# Fitting a minibinder to a minor capsid protein

A binder for this site faces a mixed surface. Aliphatic and aromatic side chains lie next to arginines, glutamates and histidines, and covering the oily parts risks taking water away from the charged ones. The target is a minor capsid protein from the Terrabacteria group, and the binder is a helical miniprotein of 65 residues.

Target sequence: MMPIPRRLLRQACTVRVPRDSFYRGEYEEPVTIGRVCYEPASSIGGTANSGGSPHQEQNPVRGTLFIDPRASEGAFEVPAGSLVKVDGMETEAVVRECAAIMCGGRVHHWEVVLK

Starting binder: MSFEEELREMLRRLREEDGFSAEELAIVEATAREQTANLSPEQAKEYLPISLRYLARLARVAARQ

The two are predicted to dock like this:
């Protein structure tokens, strides 16, 4: 499967990974992932779920960050709980999950759900 | 269905069902053709449906930047 074209990955972000689950509030030094794309939740279709059942969350998603292990610079699987700041965001967002989108048994790209 | 026919149908659905603008559609079409340029027709036809799910989303973001 071919990587996401770099011309669609025009942003960068910084990531602060939690150091240790037993020492809350401590994070590793920020690292940069280049060649990413942030899709704000306001652009997502999908009916607001007045009937939203088990999958409806209390903390709405702020958006999805696309990272490609081959096309993005410095890419890695970002742990839940990490803090991410994408170009143009005013504040850091919290990683809810890092979903691996598979192709042929390998990760094609990650969709990092931010809250 | 040929690659050209599948691409045309995909673009029509994005326009009519999902409200993609002409600029967004141009990005999707150009990207799909670029990614398949070095593939055989059979490979291109197989690849197109798999890639469309993220291409449409990313094209929409790119158009709004």
């Amino acid at each position: 499967m071919m990587p996401i074209p770099r011309r669609l990955l025009r942003q960068a972000c910084t990531v602060r990974v939690p150091r240790d689950s037993f020492y809350r509030g401590e994070y590793e030094e920020p690292v940069t992932i280049g060649r990413v794309c942030y899709e704000p939740a306001s652009s997502i279709g999908g009916t607001a779920n007045s009937g939203g059942s088990p999958h409806q969350e209390q903390n709405p998603v702020r958006g999805t960050l696309f990272i490609d292990p081959r096309a993005s610079e410095g890419a890695f699987e970002v742990p839940a709980g990490s803090l991410v700041k994408v170009d143009g965001m005013e504040t850091e967002a919290v990683v809810r999950e890092c979903a691996a989108i598979m192709c042929g048994g390998r990760v094609h790209h990650w969709e990092v759900v931010l809250k | 269905m040929s690659f050209e026919e599948e691409l045309r149908e995909m673009l029509r659905r994005l326009r009519e069902e999902d409200g993609f603008s002409a600029e967004e559609l141009a990005i999707v079409e150009a990207t799909a053709r670029e990614q398949t340029a070095n593939l055989s027709p059979e490979q291109a036809k197989e690849y197109l449906p798999i890639s469309l799910r993220y291409l449409a989303r990313l094209a929409r973001v790119a158009a709004r930047q």

Every structure and outcome here is a computed prediction, with no measured affinity behind it. Each mutant is compared with the parent sequence, meaning the best design up to that point.

## The helix 3 face and the edge at target R7

The first mutant changes the binder's E to D at position 34 and Y to Q at position 54. E34, on helix 2, forms a salt bridge with target R7, while Y54, on helix 3, lies against target I4, F66, H108 and H109. Predicted affinity is far lower, and no reliable binding arrangement emerges. Either the shorter acid or the missing ring could be responsible.

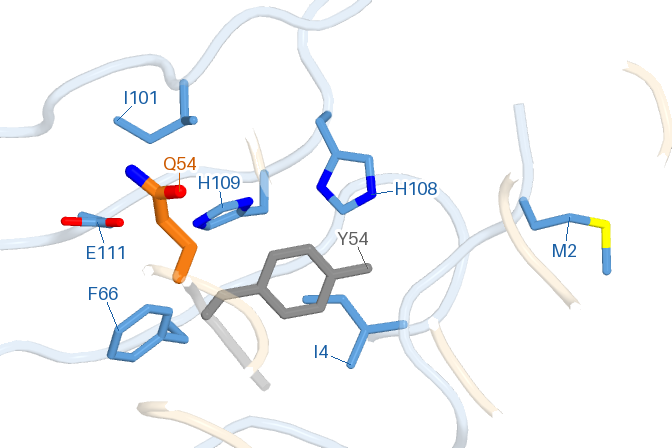
Y to Q at position 54, with the old side chain gray, the new one orange and target residues, including I4, F66, H108 and H109, blue. The close-ups each come from a single predicted structure, whose polar contacts are dashed; the text counts only contacts that most of the models share.

Next come Y to T at position 54 and L to W at position 58. L58 sits a turn along from Y54, shares its contacts with target I4 and F66, and also meets L8 and C37. The pair gives much lower predicted affinity and an uncertain complex. Threonine may be too small, tryptophan too bulky, or both.

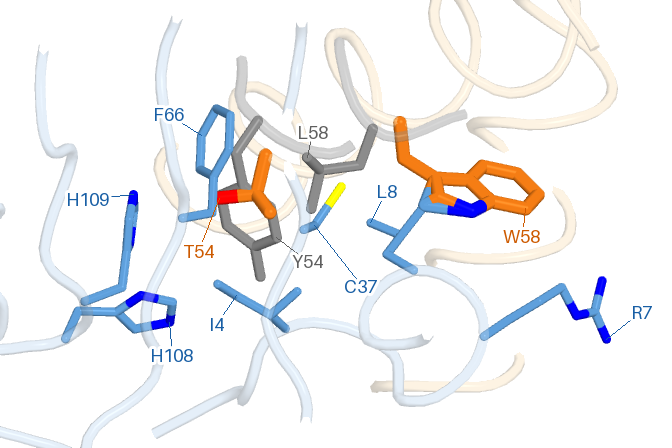
Y to T at position 54 and L to W at position 58, near target I4, L8, C37 and F66.

Earlier in helix 3, Y to R at position 47 accompanies I to R at position 50. Y47 rests on target M1 and M2, whereas I50 has no consistent partner. Predicted affinity falls sharply, and the binder cannot be placed with confidence. Added charges may be a poor match for the nearby methionines.

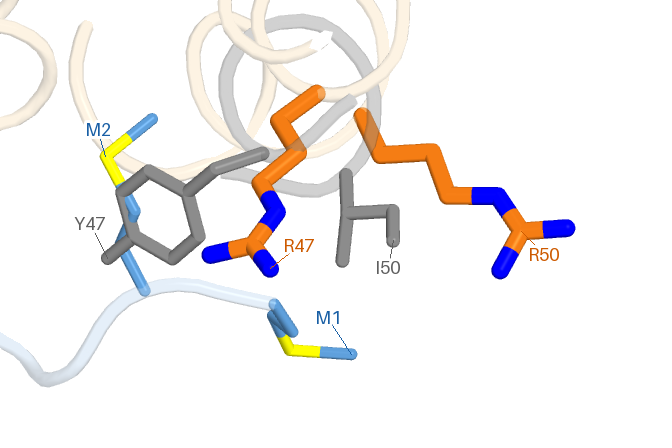
Y to R at position 47 and I to R at position 50, with target M1 and M2.

A single mutation, L to Q at position 58, alters the side chain facing target I4, L8, C37 and F66. Predicted affinity is far lower, with no convincing docked structure. Glutamine is roughly leucine's size, so polarity is the likely problem: an amide buried here would give up water and find little to hydrogen bond with.

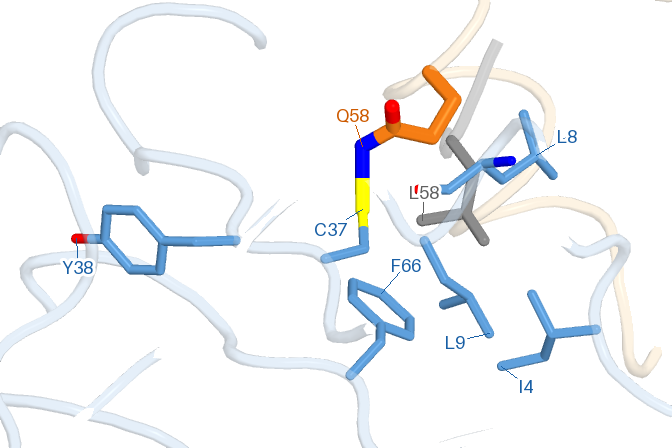
L to Q at position 58, among target I4, L8, L9, C37 and F66.

Another mutant combines E to N at position 34 with R to Y at position 57. E34 pairs with target R7, and R57, on helix 3, bridges to target E39 and E111 while leaning on F66. The result is much lower predicted affinity and no dependable placement. Lost charge pairing is a plausible cause at either position.

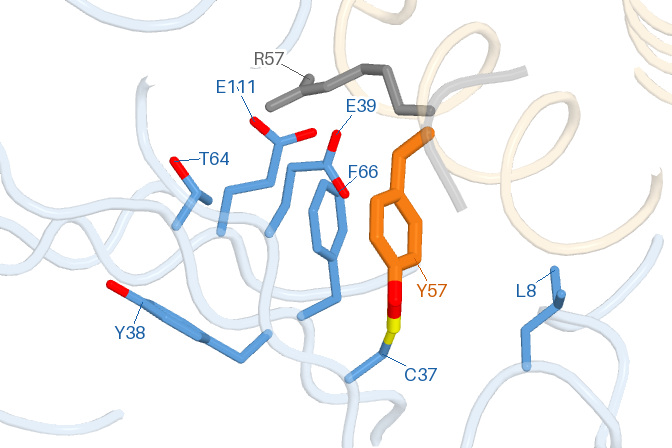
R to Y at position 57, beside target E39, F66 and E111.

The nonpolar patch around target L8 and F66 gets a different partner with L to M at position 58. Predicted affinity is about the same, and the parent sequence keeps leucine. Methionine touches target I4, L8, C37 and F66 just as leucine does, suggesting that the patch accepts hydrophobic side chains of moderate size.

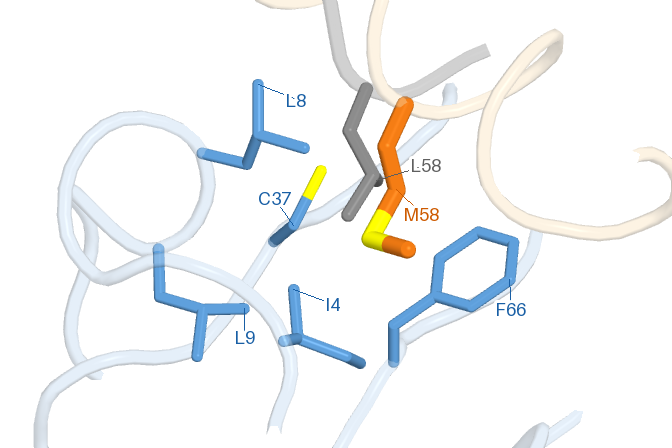
L to M at position 58, with target I4, L8, C37 and F66.

## Helix 2, the target's N-terminus and the acidic patch

On helix 2, A to R at position 30 replaces a residue that only grazes target R7. Predicted affinity is far higher, and R30 enters the parent sequence. The new arginine packs against target R7 despite their like charges. Arginines can stack their flat guanidinium groups, but this contact does not readily explain so large a gain.

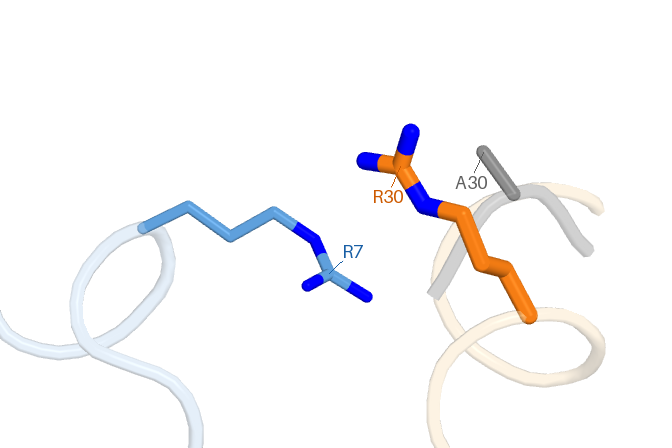
A to R at position 30, next to target R7.

On that background, S to M at position 51 comes with R to Y at position 57. S51 touches target M1, and R57 holds target E39, E111 and F66, now with a hydrogen bond to T64 as well. Predicted affinity drops steeply, leaving the complex poorly defined. The missing arginine is again a suspect, though the larger residue at 51 may contribute.

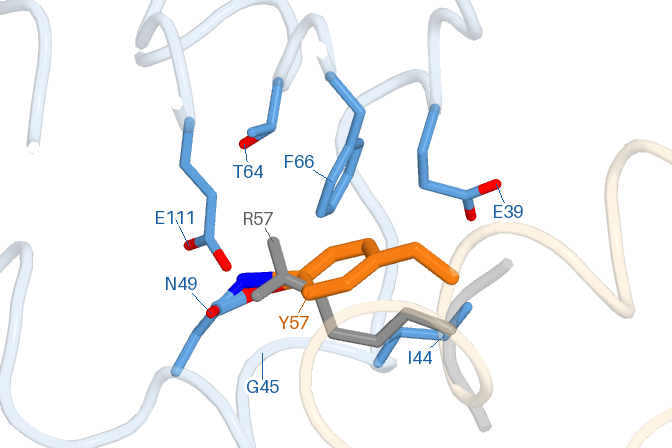
R to Y at position 57, with target E39, T64, F66 and E111.

Q to H at position 35 changes a helix 2 residue that hydrogen bonds to the backbone of target M2 and P3. This mutant has far lower predicted affinity. Histidine keeps the P3 bond and packs against target M2 and P5, but the bonds to M2 disappear. Binder I50 picks up target C103, while R30 stops packing against target R7. Glutamine's flexible amide probably suits this stretch of backbone better than a ring does.

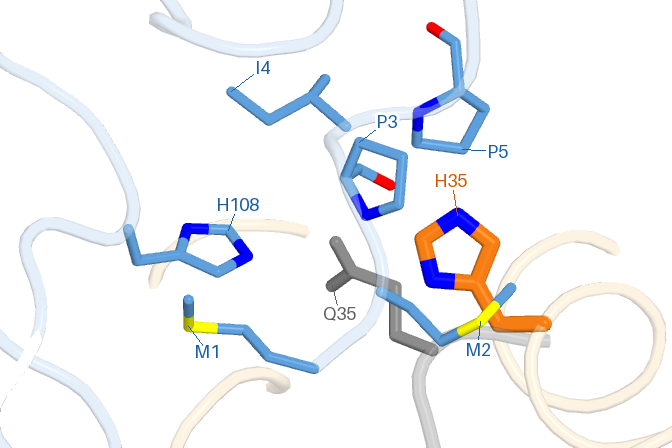
Q to H at position 35, along target M2, P3 and P5.

The next pair is D to N at position 18 and T to N at position 31. D18, on helix 1, has no lasting target contact, while T31 touches target P5 and hydrogen bonds to R7. Predicted affinity is higher, and both mutations carry forward. N31 keeps threonine's partners and N18 stays off the interface. Binder L55 gains target P5, and R57 loses its bond to target T64. These small differences do not reveal which mutation helps.

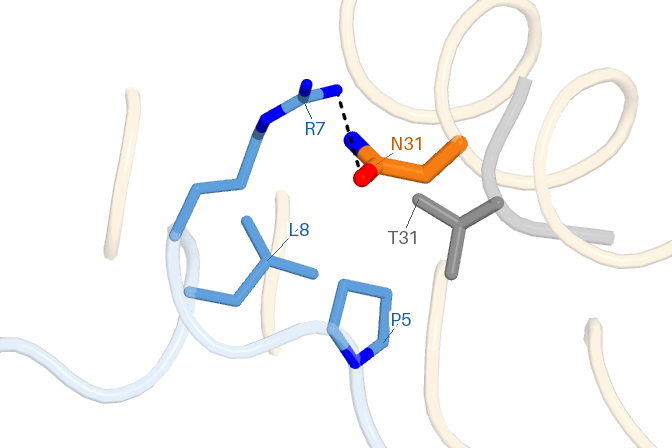
T to N at position 31, near target P5, R7 and L8.

Q to M at position 35 is then combined with R to Y at position 57. Q35 contacts target M2, P5 and the P3 backbone, and R57 meets target E39, E111 and F66. Predicted affinity is much lower. The binder moves, leaving M35 on target P5 and Y57 against target C37, E39, P40, S43 and I44. Binder N31 loses its contacts, while E46 reaches the backbone of target G104. The new contacts apparently cannot replace the lost polar ones.

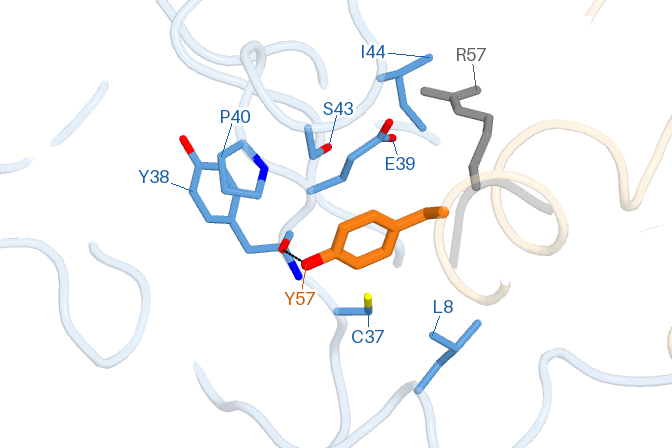
R to Y at position 57, with target C37, E39, P40, S43 and I44.

## The binder's C-terminal end and the interface rim

E to R at position 34 reverses the charge of target R7's salt-bridge partner, and Q to G at position 65 trims a terminal residue that brushes target R10 and Q11. Predicted affinity is lower. R34 puts positive charge near target R7, binder N31 loses its hydrogen bond to that residue, and G65 has no stable contact. Trading attraction for repulsion may account for this, although the glycine's effect cannot be separated.

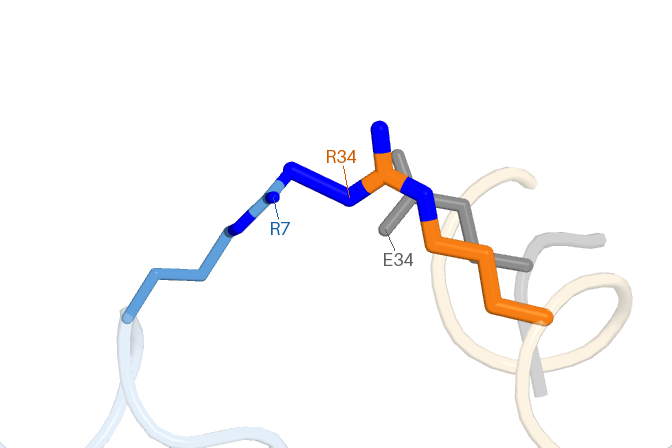
E to R at position 34, beside target R7.

Two helix 3 mutations follow: Y to F at position 47 and A to D at position 62. Y47 touches target M1 and hydrogen bonds to the M2 backbone, while A62 skims target L8 and R10. Predicted affinity comes out far lower. In a shifted complex, F47 meets target M1 and H108, and D62 pairs with target R7 as binder E34 loses that bridge. The missing hydroxyl or the competing acid could favor this rearrangement.

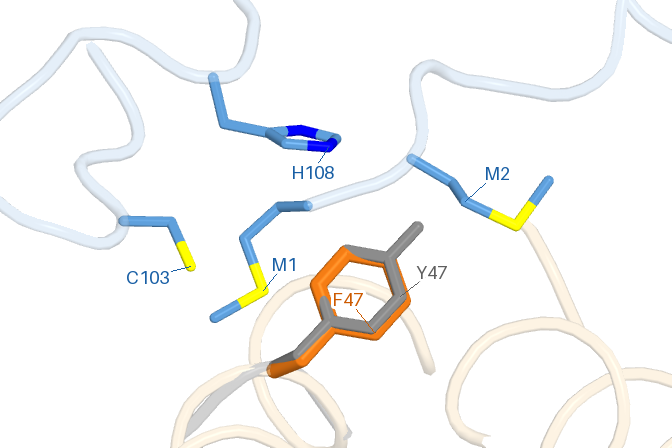
Y to F at position 47, with the old binder overlaid on the new placement near target M1, M2, C103 and H108.

V to I at position 61 enlarges a side chain resting on target C37 and E39, and A to G at position 62 removes a methyl group near target L8 and R10. Much lower predicted affinity follows, with no trustworthy bound structure. Isoleucine might crowd the surface, or glycine might loosen the helix.

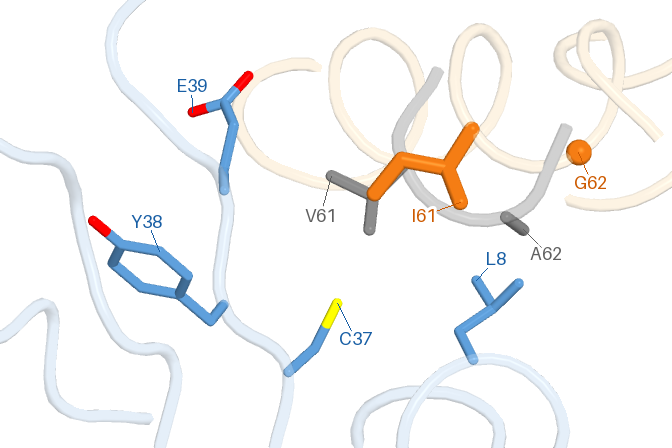
V to I at position 61 and A to G at position 62, with target L8, C37, Y38 and E39.

## Outlying positions and the surface around target P5 and R7

A to P at position 22, on helix 2, is paired with L to E at position 52, on helix 3. Neither original residue contacts the target consistently. Predicted affinity is far higher, and both join the parent sequence. The new residues also stay off the target, yet the binder repositions. Its F20 now lies against target P5 and L8, and E24 reaches P5 and R7. R30 leaves target R7, and N31 trades target P5 and R7 for P3 and R70. The mutations may alter how the helices sit together, but direct contacts do not explain their effect.

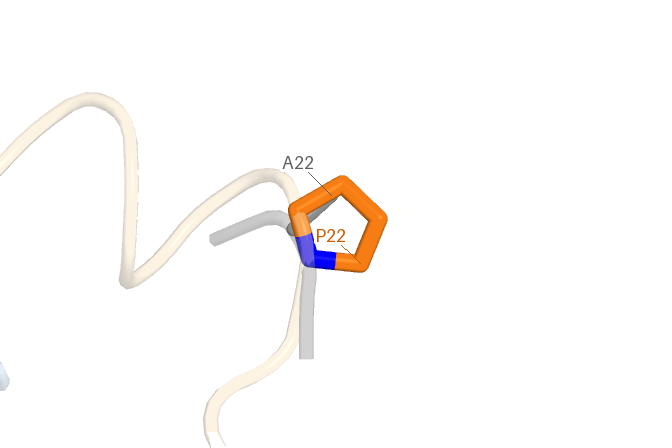
A to P at position 22, with the old binder overlaid on the new placement and no target residue close enough to draw.

In this arrangement, E to N at position 24 and N to G at position 31 both alter contacting residues. E24 lies against target P5 and forms a salt bridge with R7, while N31 touches target P3 and hydrogen bonds to R70. Predicted affinity is essentially unchanged, so the parent sequence stays. N24 retains only target P5, G31 scarcely reaches P3, and binder F20 loses P5. The lost polar contacts may be worth little in competition with water.

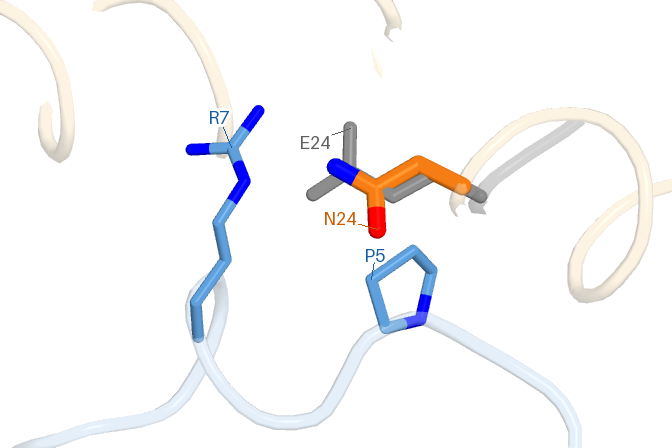
E to N at position 24, near target P5 and R7.

A to D at position 59 puts an acid on helix 3 where alanine lightly touches target R7 and L8. Predicted affinity holds about level, and the mutation is not kept. D59 does form a salt bridge with target R7, but the cost of partly dehydrating the charges may cancel the benefit.

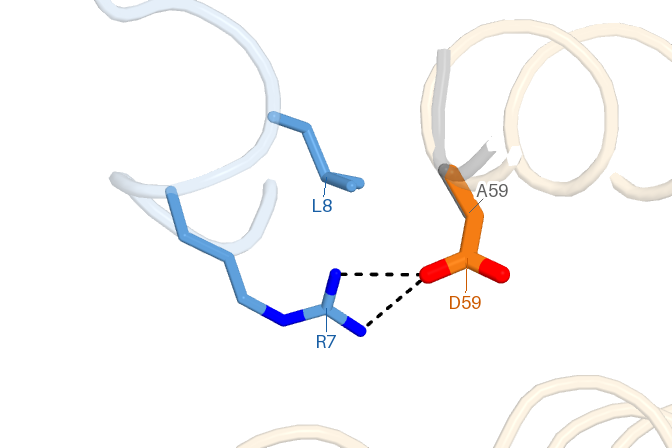
A to D at position 59, beside target R7 and L8.

## The whole interface

The best design carries D to N at position 18, A to P at position 22, A to R at position 30, T to N at position 31 and L to E at position 52. Its predicted affinity is far higher than the starting binder's, and its interface is modelled with confidence.

Final binder: MSFEEELREMLRRLREENGFSPEELAIVERNAREQTANLSPEQAKEYLPISERYLARLARVAARQ

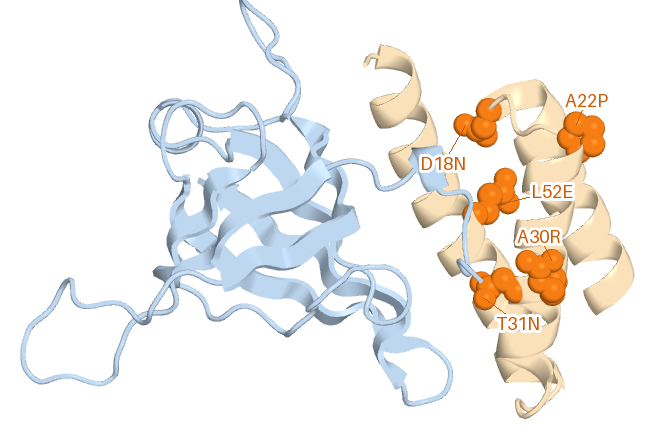
The final complex, with the target pale blue, the binder pale orange and side chains that differ from the start as orange spheres.

The predictions favor a helix 3 face that covers the nonpolar surface around target I4, L8, C37 and F66. The clearest evidence is at binder position 58, where leucine or methionine serves and glutamine does not. They also favor keeping an aromatic Y54, which ends up against target F66, H108 and H109 with a hydrogen bond to D68, and a positive R57 for target E39 and E111. Binder Y47 and I50 cover target C103 and H108, and V61 covers C37 and E39. Support for these five positions comes only from paired mutations.

On the helix 2 side, the favored design places nonpolar F20, I27 and V28 around target P5 and keeps Q35, now hydrogen bonded to target R106. Arginine at 30 and glutamine at 35 each outperform an alternative, though both comparisons predate the repositioning that comes with P22 and E52.

The changes to avoid, by these predictions, are polarity at position 58 and combinations that remove the ring at 54 or the charge at 57. In the final arrangement, adding or removing a salt bridge to target R7 appears to matter little, so the central packing and the charge pairing beside it are the features to protect.